The target is 3-demethoxyubiquinol 3-hydroxylase from Gammaproteobacteria.

Target sequence: MTPMRNWLDKGIIQFDKLLRVLVPVWPKQSQEDNPAQSLPTTHLNSFEKHQSAAMMRVNLAGEVAAQGLYRGQMLLARKKDLKDYFLHAADEELSHYAWCYQRLKDLDARPSVFNPIWYCGAFMIGLVASMIGDKTSLGFVIATEEQVGQHLAGHLQLLPKDDLQSRAIVAKMYADELSHAEDAFVRGGQRLPREIQQMMHWTAQIMIQASRLI

Starting binder sequence: DDLFLLLILAFLYFQLDVLARFLVTQLIRRSSDGDDNPDLRKILKEYTEESKKVFKKAFKKAKKGGADKKTVEEAQKEMTKKFVKLIRKAKKKR

A model of the two together, with the target as the first chain:
Amino acid sequence: MTPMRNWLDKGIIQFDKLLRVLVPVWPKQSQEDNPAQSLPTTHLNSFEKHQSAAMMRVNLAGEVAAQGLYRGQMLLARKKDLKDYFLHAADEELSHYAWCYQRLKDLDARPSVFNPIWYCGAFMIGLVASMIGDKTSLGFVIATEEQVGQHLAGHLQLLPKDDLQSRAIVAKMYADELSHAEDAFVRGGQRLPREIQQMMHWTAQIMIQASRLI
Amino acid sequence: DDLFLLLILAFLYFQLDVLARFLVTQLIRRSSDGDDNPDLRKILKEYTEESKKVFKKAFKKAKKGGADKKTVEEAQKEMTKKFVKLIRKAKKKR
């Protein structure tokens, strides 16, 4: 047994303990605006429940990452109106988080084990983007919302047709994400270089595939 | 030159390595004995060896100046495939 290989594992354990202290407790949000509340519960077979759960787990992981990004950006934003913008955006994403979380519970499924990593990674990206400048920070918002929007649109095609509740949640989230991307662009967001967008795409694909499975 | 492509390759490799180790650590901590799980460690070791081979092949090609964006994309897809395989195996052993 070599100490060097066990040191990385020990470091990960200490990192996980630190993450549990640093990652904020997500408050429960009101379900009053949940688009699934007015819809009848339909029976889903075991395969359909697993498919919906996998997609909602991915959606929840995306909301966790968005939450981290906005909170990281907010810390170092210079202008008060921009700081307020990130705070309000983070609050809106808490509703999406709550809808996805409740839907996962209704489907007898759990959030991704990787969510603390997604949060902290996105938080660090937000900090770095904010240190570079407001236009770059808003550029990360545009890139993130566009990738999330593409994925949500794909989920609308793949979700079981009878899963009316999940479909309603995803449809509402998709509309909101389009609005968020437009807001960031109007505020002067600068599109990121193609190389950075490609890195974000590949990272998102890893997050998606991992969160589908666990 | 190909320096940016090398940096992207290294980033993707280390990102996946951190995620793989985090997953195995979480699953070991959640097991009832909380101690050692030889099967999970074996799965992690197999992933590490397979992923390293993919990374080294792409990295060697990039050092020779023969890499492009397609080389990085193919390496990323293959390393992710190995990572997904690790997740599926680890789920069966938890």
């Amino acid at each position: 047994m070599t100490p060097m290989r066990n040191w990385l594992d020990k470091g990960i354990i200490q990192f996980d303990k630190l993450l549990r202290v640093l990652v904020p407790v997500w408050p429960k949000q009101s379900q009053e605006d949940n688009p699934a509340q007015s819809l009848p519960t339909t029976h889903l077979n075991s395969f359909e429940k697993h498919q919906s759960a996998a997609m909602m787990r991915v959606n929840l992981a995306g909301e966790v990452a968005a939450q981290g990004l906005y909170r990281g950006q907010m810390l170092l934003a210079r202008k008060k109106d921009l700081k307020d913008y990130f705070l309000h955006a983070a609050d809106e994403e808490l509703s999406h988080y709550a809808w996805c979380y409740q839907r996962l519970k209704d489907l007898d499924a759990r959030p991704s084990v990787f969510n603390p990593i997604w949060y902290c990674g996105a938080f660090m990206i937000g900090l770095v983007a904010s240190m570079i400048g407001d236009k770059t920070s808003l550029g990360f918002v545009i890139a993130t919302e566009e990738q999330v929007g593409q994925h949500l649109a794909g989920h609308l095609q793949l979700l079981p047709k009878d899963d009316l509740q999940s479909r309603a949640i995803v449809a509402k989230m998709y509309a909101d994400e389009l609005s968020h991307a437009e807001d960031a662009f109007v505020r002067g967001g600068q599109r990121l270089p193609r190389e950075i967008q490609q890195m974000m795409h590949w990272t998102a694909q890893i997050m998606i595939q991992a969160s589908r499975l666990i | 030159d190909d320096l940016f492509l090398l940096l992207i390759l290294a980033f993707l490799y280390f990102q996946l390595d951190v995620l793989a180790r985090f997953l195995v650590t979480q699953l070991i901590r959640r097991s009832s004995d909380g101690d050692d799980n030889p099967d999970l460690r074996k799965i992690l070791k197999e992933y590490t060896e397979e992923s390293k081979k993919v990374f080294k092949k792409a990295f060697k090609k990039a050092k020779k100046g023969g890499a492009d964006k397609k080389t990085v994309e193919e390496a990323q897809k293959e390393m992710t495939k190995k990572f997904v395989k690790l997740i599926r195996k680890a789920k069966k052993k938890r």

All structures and binding effects described here were predicted from computed models of the interface, not measured.

Trial 1 made the change Q15H in the binder's first helix, where Gln15 formed a hydrogen bond with target Thr203. The variant ranked worse than the starting design, which remained the template for further changes. It could not be placed reliably on the target. A rigid histidine ring may have fitted poorly where a flexible amide had been accommodated.

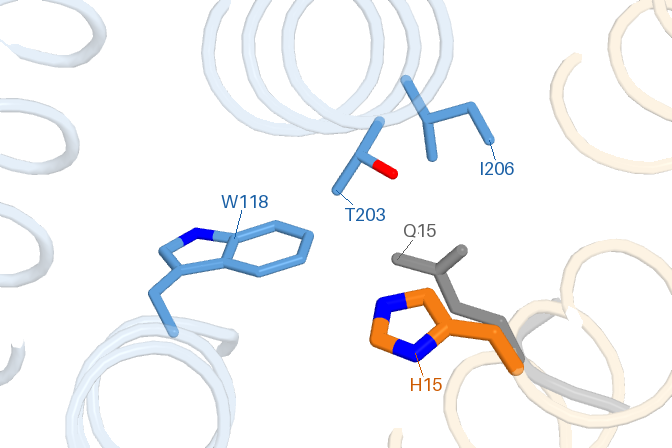
The Q15H change near target Trp118, Thr203 and Ile206, with the old side chain in gray, the new one in orange and target residues in blue. Each close-up shows one of several predicted models, with close polar atoms joined by dashes; the text counts only contacts that most of the models share.

Trial 2 tested R21L, also in the first helix. Binder Arg21 only grazed target Leu8 and Asp9. The change was predicted to be harmful and was dropped. No dependable binding arrangement emerged, and the faint original contacts did not explain why.

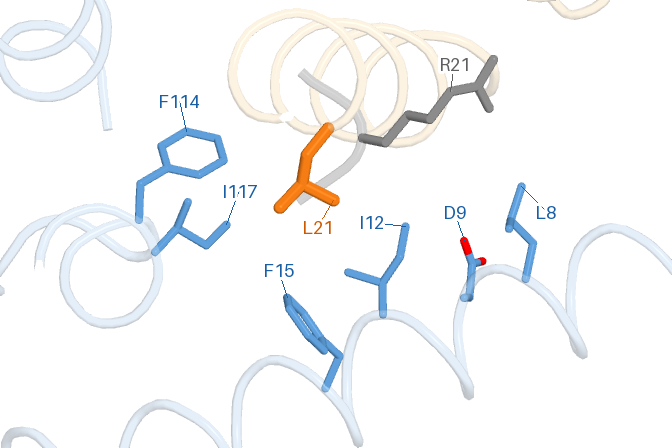
The R21L change near target Leu8, Asp9 and Ile12.

In trial 3, I8A shortened a first-helix side chain that lay against target Met199 and Trp202. This design scored above the template and replaced it. Ala8 still touched both residues, while binder Lys69 was no longer close to the like-charged target Arg194. The smaller side chain may have let the binder settle a little differently, easing that repulsion.

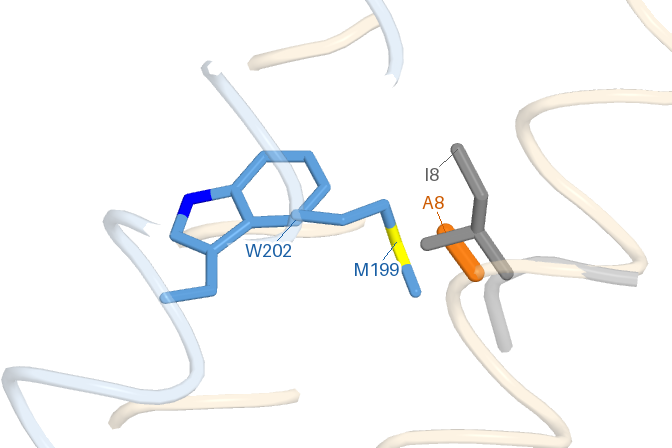
The I8A change beside target Met199 and Trp202.

Trial 4 introduced F22V midway along the first helix, where the phenylalanine ring rested on target Val113, Phe114 and Ile117. The variant ranked far worse, and Phe22 was retained. The model gave no trustworthy placement. Valine is hydrophobic too, but was probably too short to cover this nonpolar patch.

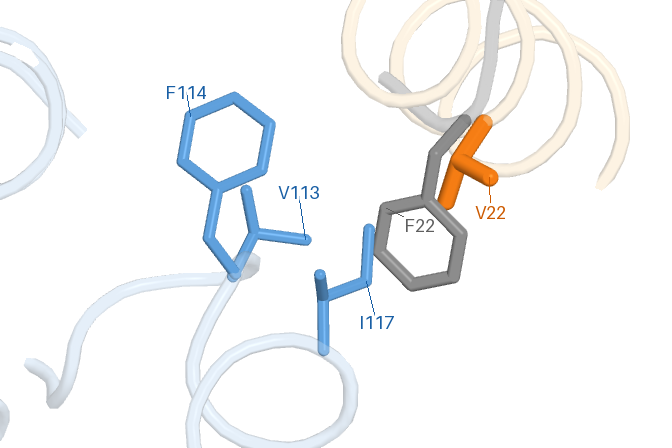
The F22V change near target Val113, Phe114 and Ile117, with the designs superimposed.

Trial 5 changed the same binder residue by F22Y, adding a hydroxyl to the ring that met target Val113, Phe114 and Ile117. The change was predicted to be helpful and joined I8A in the template. Tyr22 packed against target Ile12, Asp16, Phe114 and Ile117 and formed a hydrogen bond with Asp16. Tyrosine probably suited the boundary between nonpolar and charged surface, since its ring could cover the former while its hydroxyl reached the latter.

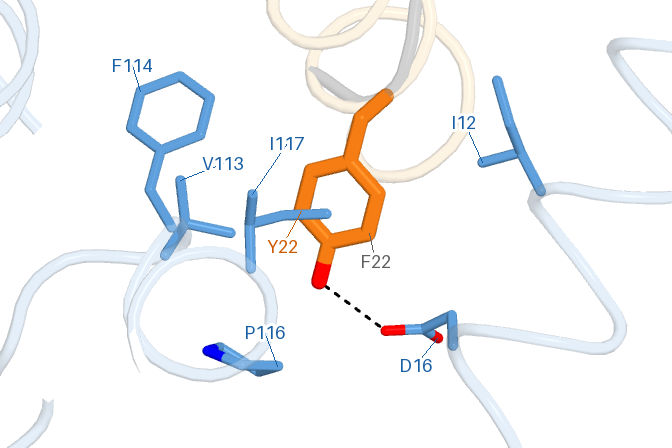
The F22Y change among target Ile12, Asp16, Phe114 and Ile117, with the designs superimposed.

Trial 6 combined T25I/R29S/R94Q. In the first helix, Thr25 touched target Ile13, and Arg29 formed a salt bridge with target Asp16 while lying near the like-charged Arg20. Arg94, at the binder's tail, had no lasting contact. The combination scored far below the template and was discarded. Its position on the target was uncertain. Extra bulk at position 25 or the lost salt bridge could have contributed, but this trial could not separate them.

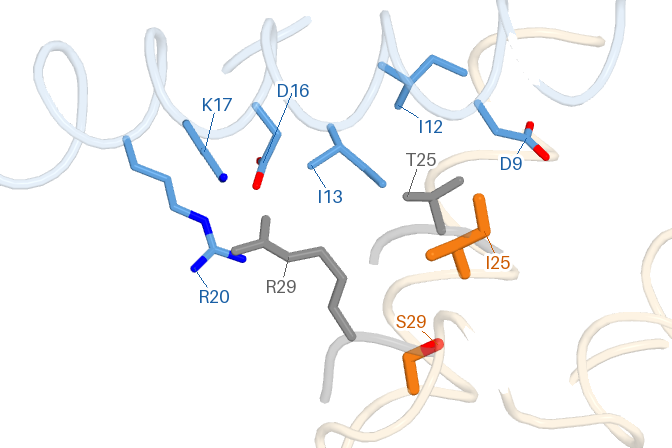
The T25I and R29S changes near target Ile13, Asp16 and Arg20, with the designs superimposed.

Trial 7 made three first-helix changes, F4Y/L16F/L19I. Phe4 lay against target Glu195, Met199 and Trp202, Leu16 against Ile206, and Leu19 against Phe114, Ile117 and Trp118. The design ranked worse, so the template stood. Tyr4 formed a hydrogen bond with the backbone of Glu195 but left Trp202. Phe16 still met Ile206, whereas Ile19 kept only Trp118. The lost hydrophobic packing may have outweighed the gains, which included a hydrogen bond from binder Gln15 to target Thr203.

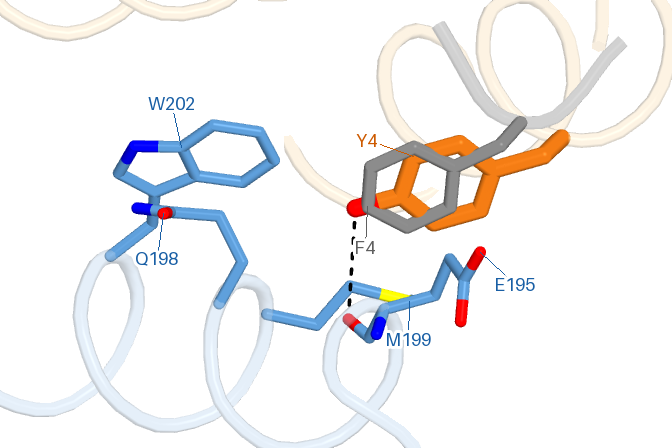
The F4Y change near target Glu195, Met199 and Trp202.

The change in trial 8 was L6A, at a first-helix position with no persistent target contact. It was predicted to be harmless, but offered no advantage and was not kept. Ala6 made no steady contact either, consistent with a position outside the interface.

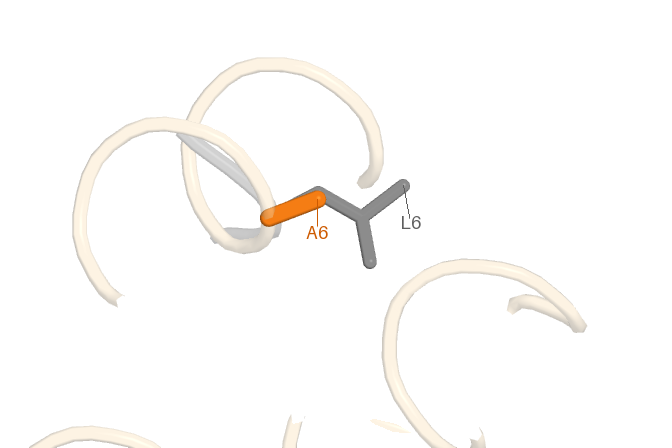
The L6A change, with no target residue close enough to be drawn.

Trial 9 tested F4Y/L44F/R88F, one change in each binder helix. Phe4 touched target Glu195, Met199 and Trp202, Leu44 had no stable contact, and Arg88 brushed target Leu213. The variant scored below the template and was set aside. Phe88 packed on Leu213, and Phe44 stayed out of contact. Tyr4 again gained a hydrogen bond to the Glu195 backbone and lost Trp202. That recurring exchange made F4Y a suspect, although it was never tested alone.

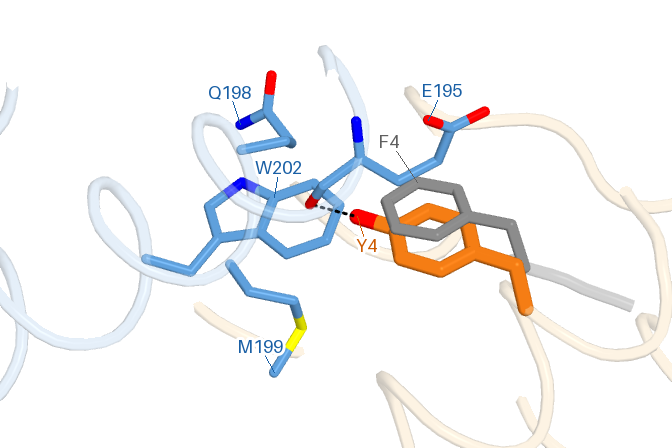
The F4Y change beside target Glu195, Gln198, Met199 and Trp202.

Trial 10 brought together T25I/V72I/K91A. Binder Thr25 touched target Ile13. In the third helix, Val72 rested on target Trp202, while Lys91 formed a hydrogen bond with the backbone of target Leu213 and packed on Ile214. The set was predicted to be very harmful, and none of it was carried forward. No convincing complex was obtained. T25I had now appeared in two large declines, but crowding at Trp202 or loss of the lysine's contacts was also a plausible cause.

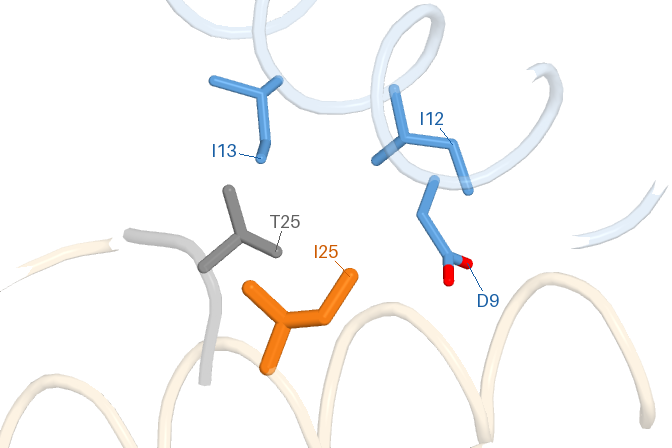
The T25I change near target Asp9, Ile12 and Ile13.

In trial 11, Q76I replaced a third-helix glutamine that only skimmed target Trp202, Gln205 and Ile206. The variant ranked about level with the template, which was retained. Ile76 packed on Trp202, and binder Tyr22 picked up contact with target Val113. Other binder residues already covered Trp202, so further packing there may have added little.

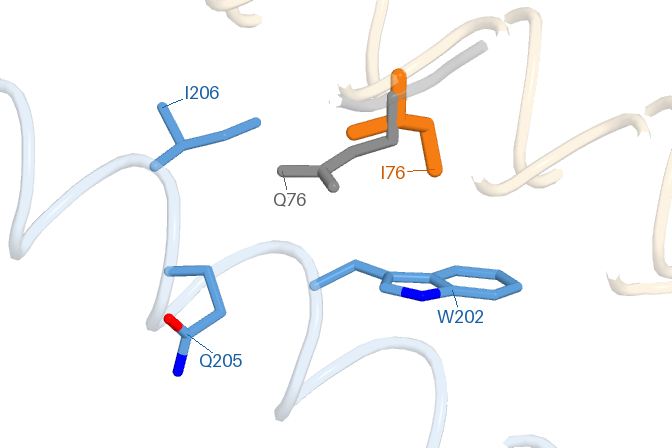
The Q76I change near target Trp202, Gln205 and Ile206.

Trial 12 tested F4W/R29Y/K91R. Binder Phe4 met target Glu195, Met199 and Trp202, Arg29 paired with Asp16 near Arg20, and Lys91 engaged the Leu213 backbone and Ile214. Together the changes were predicted to be harmless, with no gain to carry forward. Trp4 preserved the old packing, including Trp202, and added target Gln198. Arg91 reproduced the lysine's contacts, while Tyr29 had no steady partner. Positions 4 and 91 thus seemed to accept substitutes that did the same job.

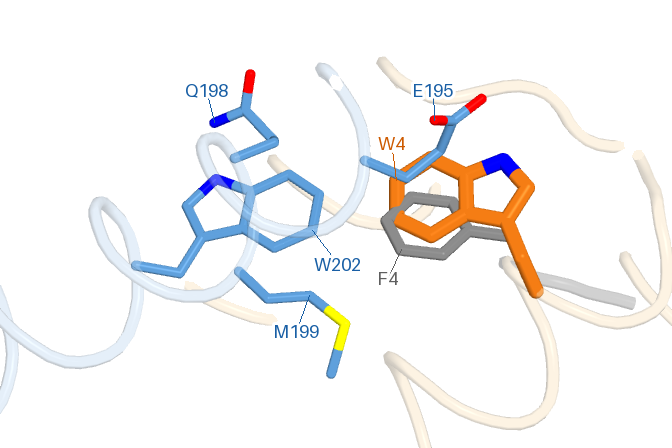
The F4W change near target Glu195, Gln198, Met199 and Trp202.

Trial 13 made R29H alone, removing the binder arginine that lay between an attractive target Asp16 and a repulsive Arg20. The design scored about the same as the template and was not adopted. His29 packed on target Ile13 instead. The salt bridge appeared dispensable, perhaps because the neighboring repulsion had offset its benefit. Its loss alone was therefore an unlikely explanation for trial 6.

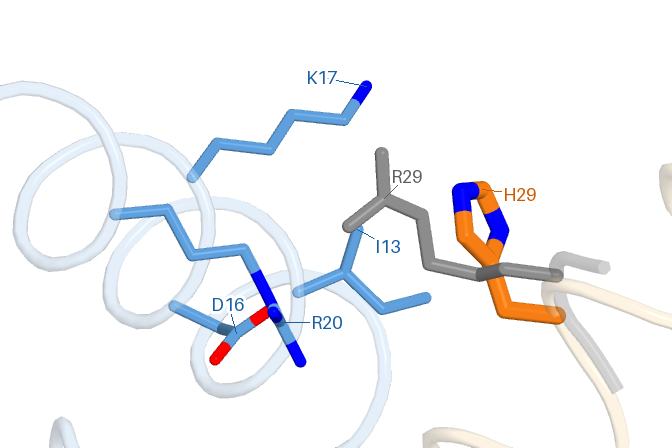
The R29H change near target Ile13, Asp16 and Arg20.

Trial 14 combined Q15S/Q26R/R94L. In the template, Gln15 made only glancing contact with target Thr203 and Ile206, and Arg94 had no consistent partner. First-helix Gln26 lay against target Asp16 and formed hydrogen bonds with both Asp16 and Arg20. The variant ranked neither clearly better nor worse, leaving the template unchanged. Ser15 and Leu94 made no lasting contacts. Arg26 lost the hydrogen bonds and approached the like-charged Arg20, and binder Arg41 came near target Arg5. New packing by binder Arg21 on target Ile12 and by Gln76 on Trp202 may have compensated.

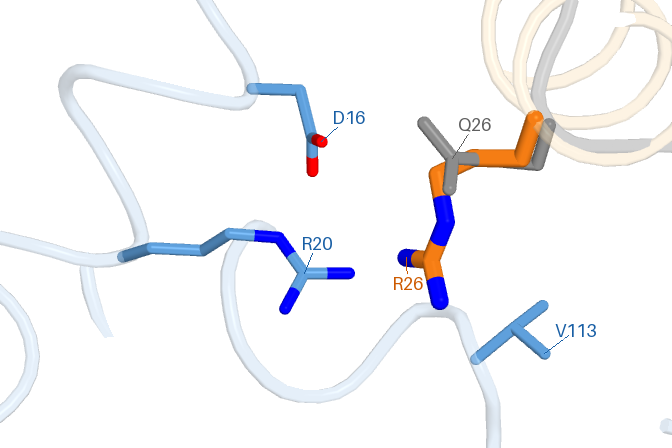
The Q26R change near target Asp16, Arg20 and Val113.

Trial 15 introduced V18K in the first helix, where the valine lightly touched target Ile12. The change was predicted to be strongly harmful and was rejected. The variant could not be positioned with confidence. Loss of so slight a contact hardly explained this, but a long, charged side chain may have been difficult to accommodate beside nonpolar surface.

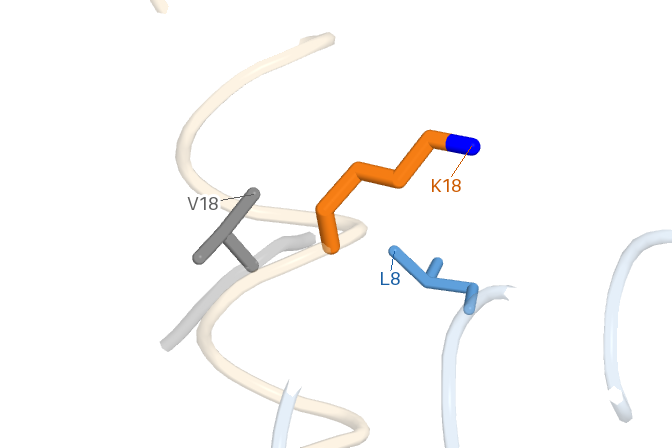
The V18K change near target Leu8, with the designs superimposed.

Trial 16 tested Q26Y/R29A/K69E. Binder Gln26 formed hydrogen bonds with target Asp16 and Arg20, Arg29 paired with Asp16 close to Arg20, and third-helix Lys69 just reached target Gln198 and Trp202. The combination scored above the template, and all three changes were carried forward. Tyr26 packed on Asp16 and target Val113. Ala29 touched target Ile13 and no longer presented a positive charge to Arg20. Glu69 formed a salt bridge with target Arg194 and packed on Trp202. Better charge matching and added aromatic packing probably contributed, though no single change could be credited.

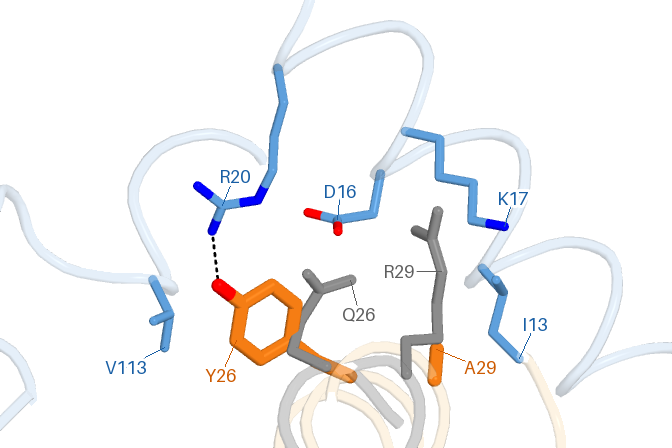
The Q26Y and R29A changes near target Ile13, Asp16, Arg20 and Val113.

Trial 17 made L5M/A8L/Q76I. Binder Leu5 had no regular contact, Ala8 touched target Trp202, and Gln76 now lay against target Ile206. The design ranked about even with the template and did not replace it. Met5 stayed out of contact, Leu8 packed on target Met199, and Ile76 met Trp202. Binder Lys77 also reached Trp202, but Phe4, Glu69 and Val72 lost their packing on it. The larger side chains seemed to redistribute contacts without improving the overall fit.

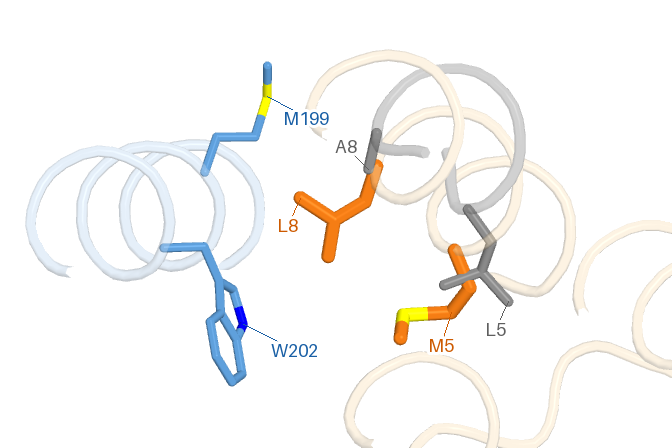
The A8L and L5M changes near target Met199 and Trp202.

The best design was the template from trial 16, carrying I8A/F22Y/Q26Y/R29A/K69E. It ranked far better than the starting binder, and its interface was predicted with confidence.

Final binder sequence: DDLFLLLALAFLYFQLDVLARYLVTYLIARSSDGDDNPDLRKILKEYTEESKKVFKKAFKKAKKGGADEKTVEEAQKEMTKKFVKLIRKAKKKR

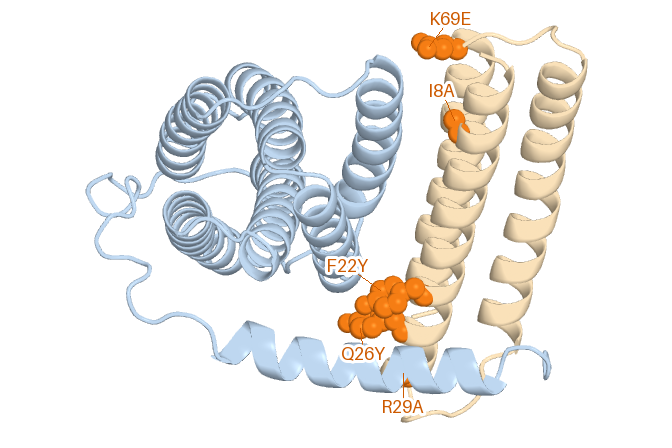
The whole final complex, with the target in pale blue, the binder in pale orange and side chains that differ from the start as orange spheres.

The predictions favored a binder that covered the target's hydrophobic surface with its first and third helices. Binder Phe4, Ala8, Phe11, Leu12 and Val72 covered target Met199 and Trp202, and Leu16 met Ile206. Leu19, Tyr22 and Leu23 covered the patch around target Phe114, while Phe83, Val84 and Ile87 extended the packing to Ala210, Leu213 and Ile214. These positions were best served by nonpolar or aromatic side chains, although many were never varied. Size mattered locally: position 22 needed a large ring, whereas alanine outperformed isoleucine at position 8.

At the polar margins, the models favored Tyr22 for its hydrogen bond to target Asp16 and, as a group, Tyr26, a small neutral residue at 29 and Glu69 opposite target Arg194. Either lysine or arginine at binder position 91 could reach the backbone of target Leu213.

The predictions argued against valine at binder position 22, lysine at 18, histidine at 15 and leucine at 21. Isoleucine at 25 and tyrosine at 4 were suspect, but only from combined changes. Extra contacts did not by themselves raise a design's rank, and the favored changes preserved the hydrophobic packing while matching the charges around it.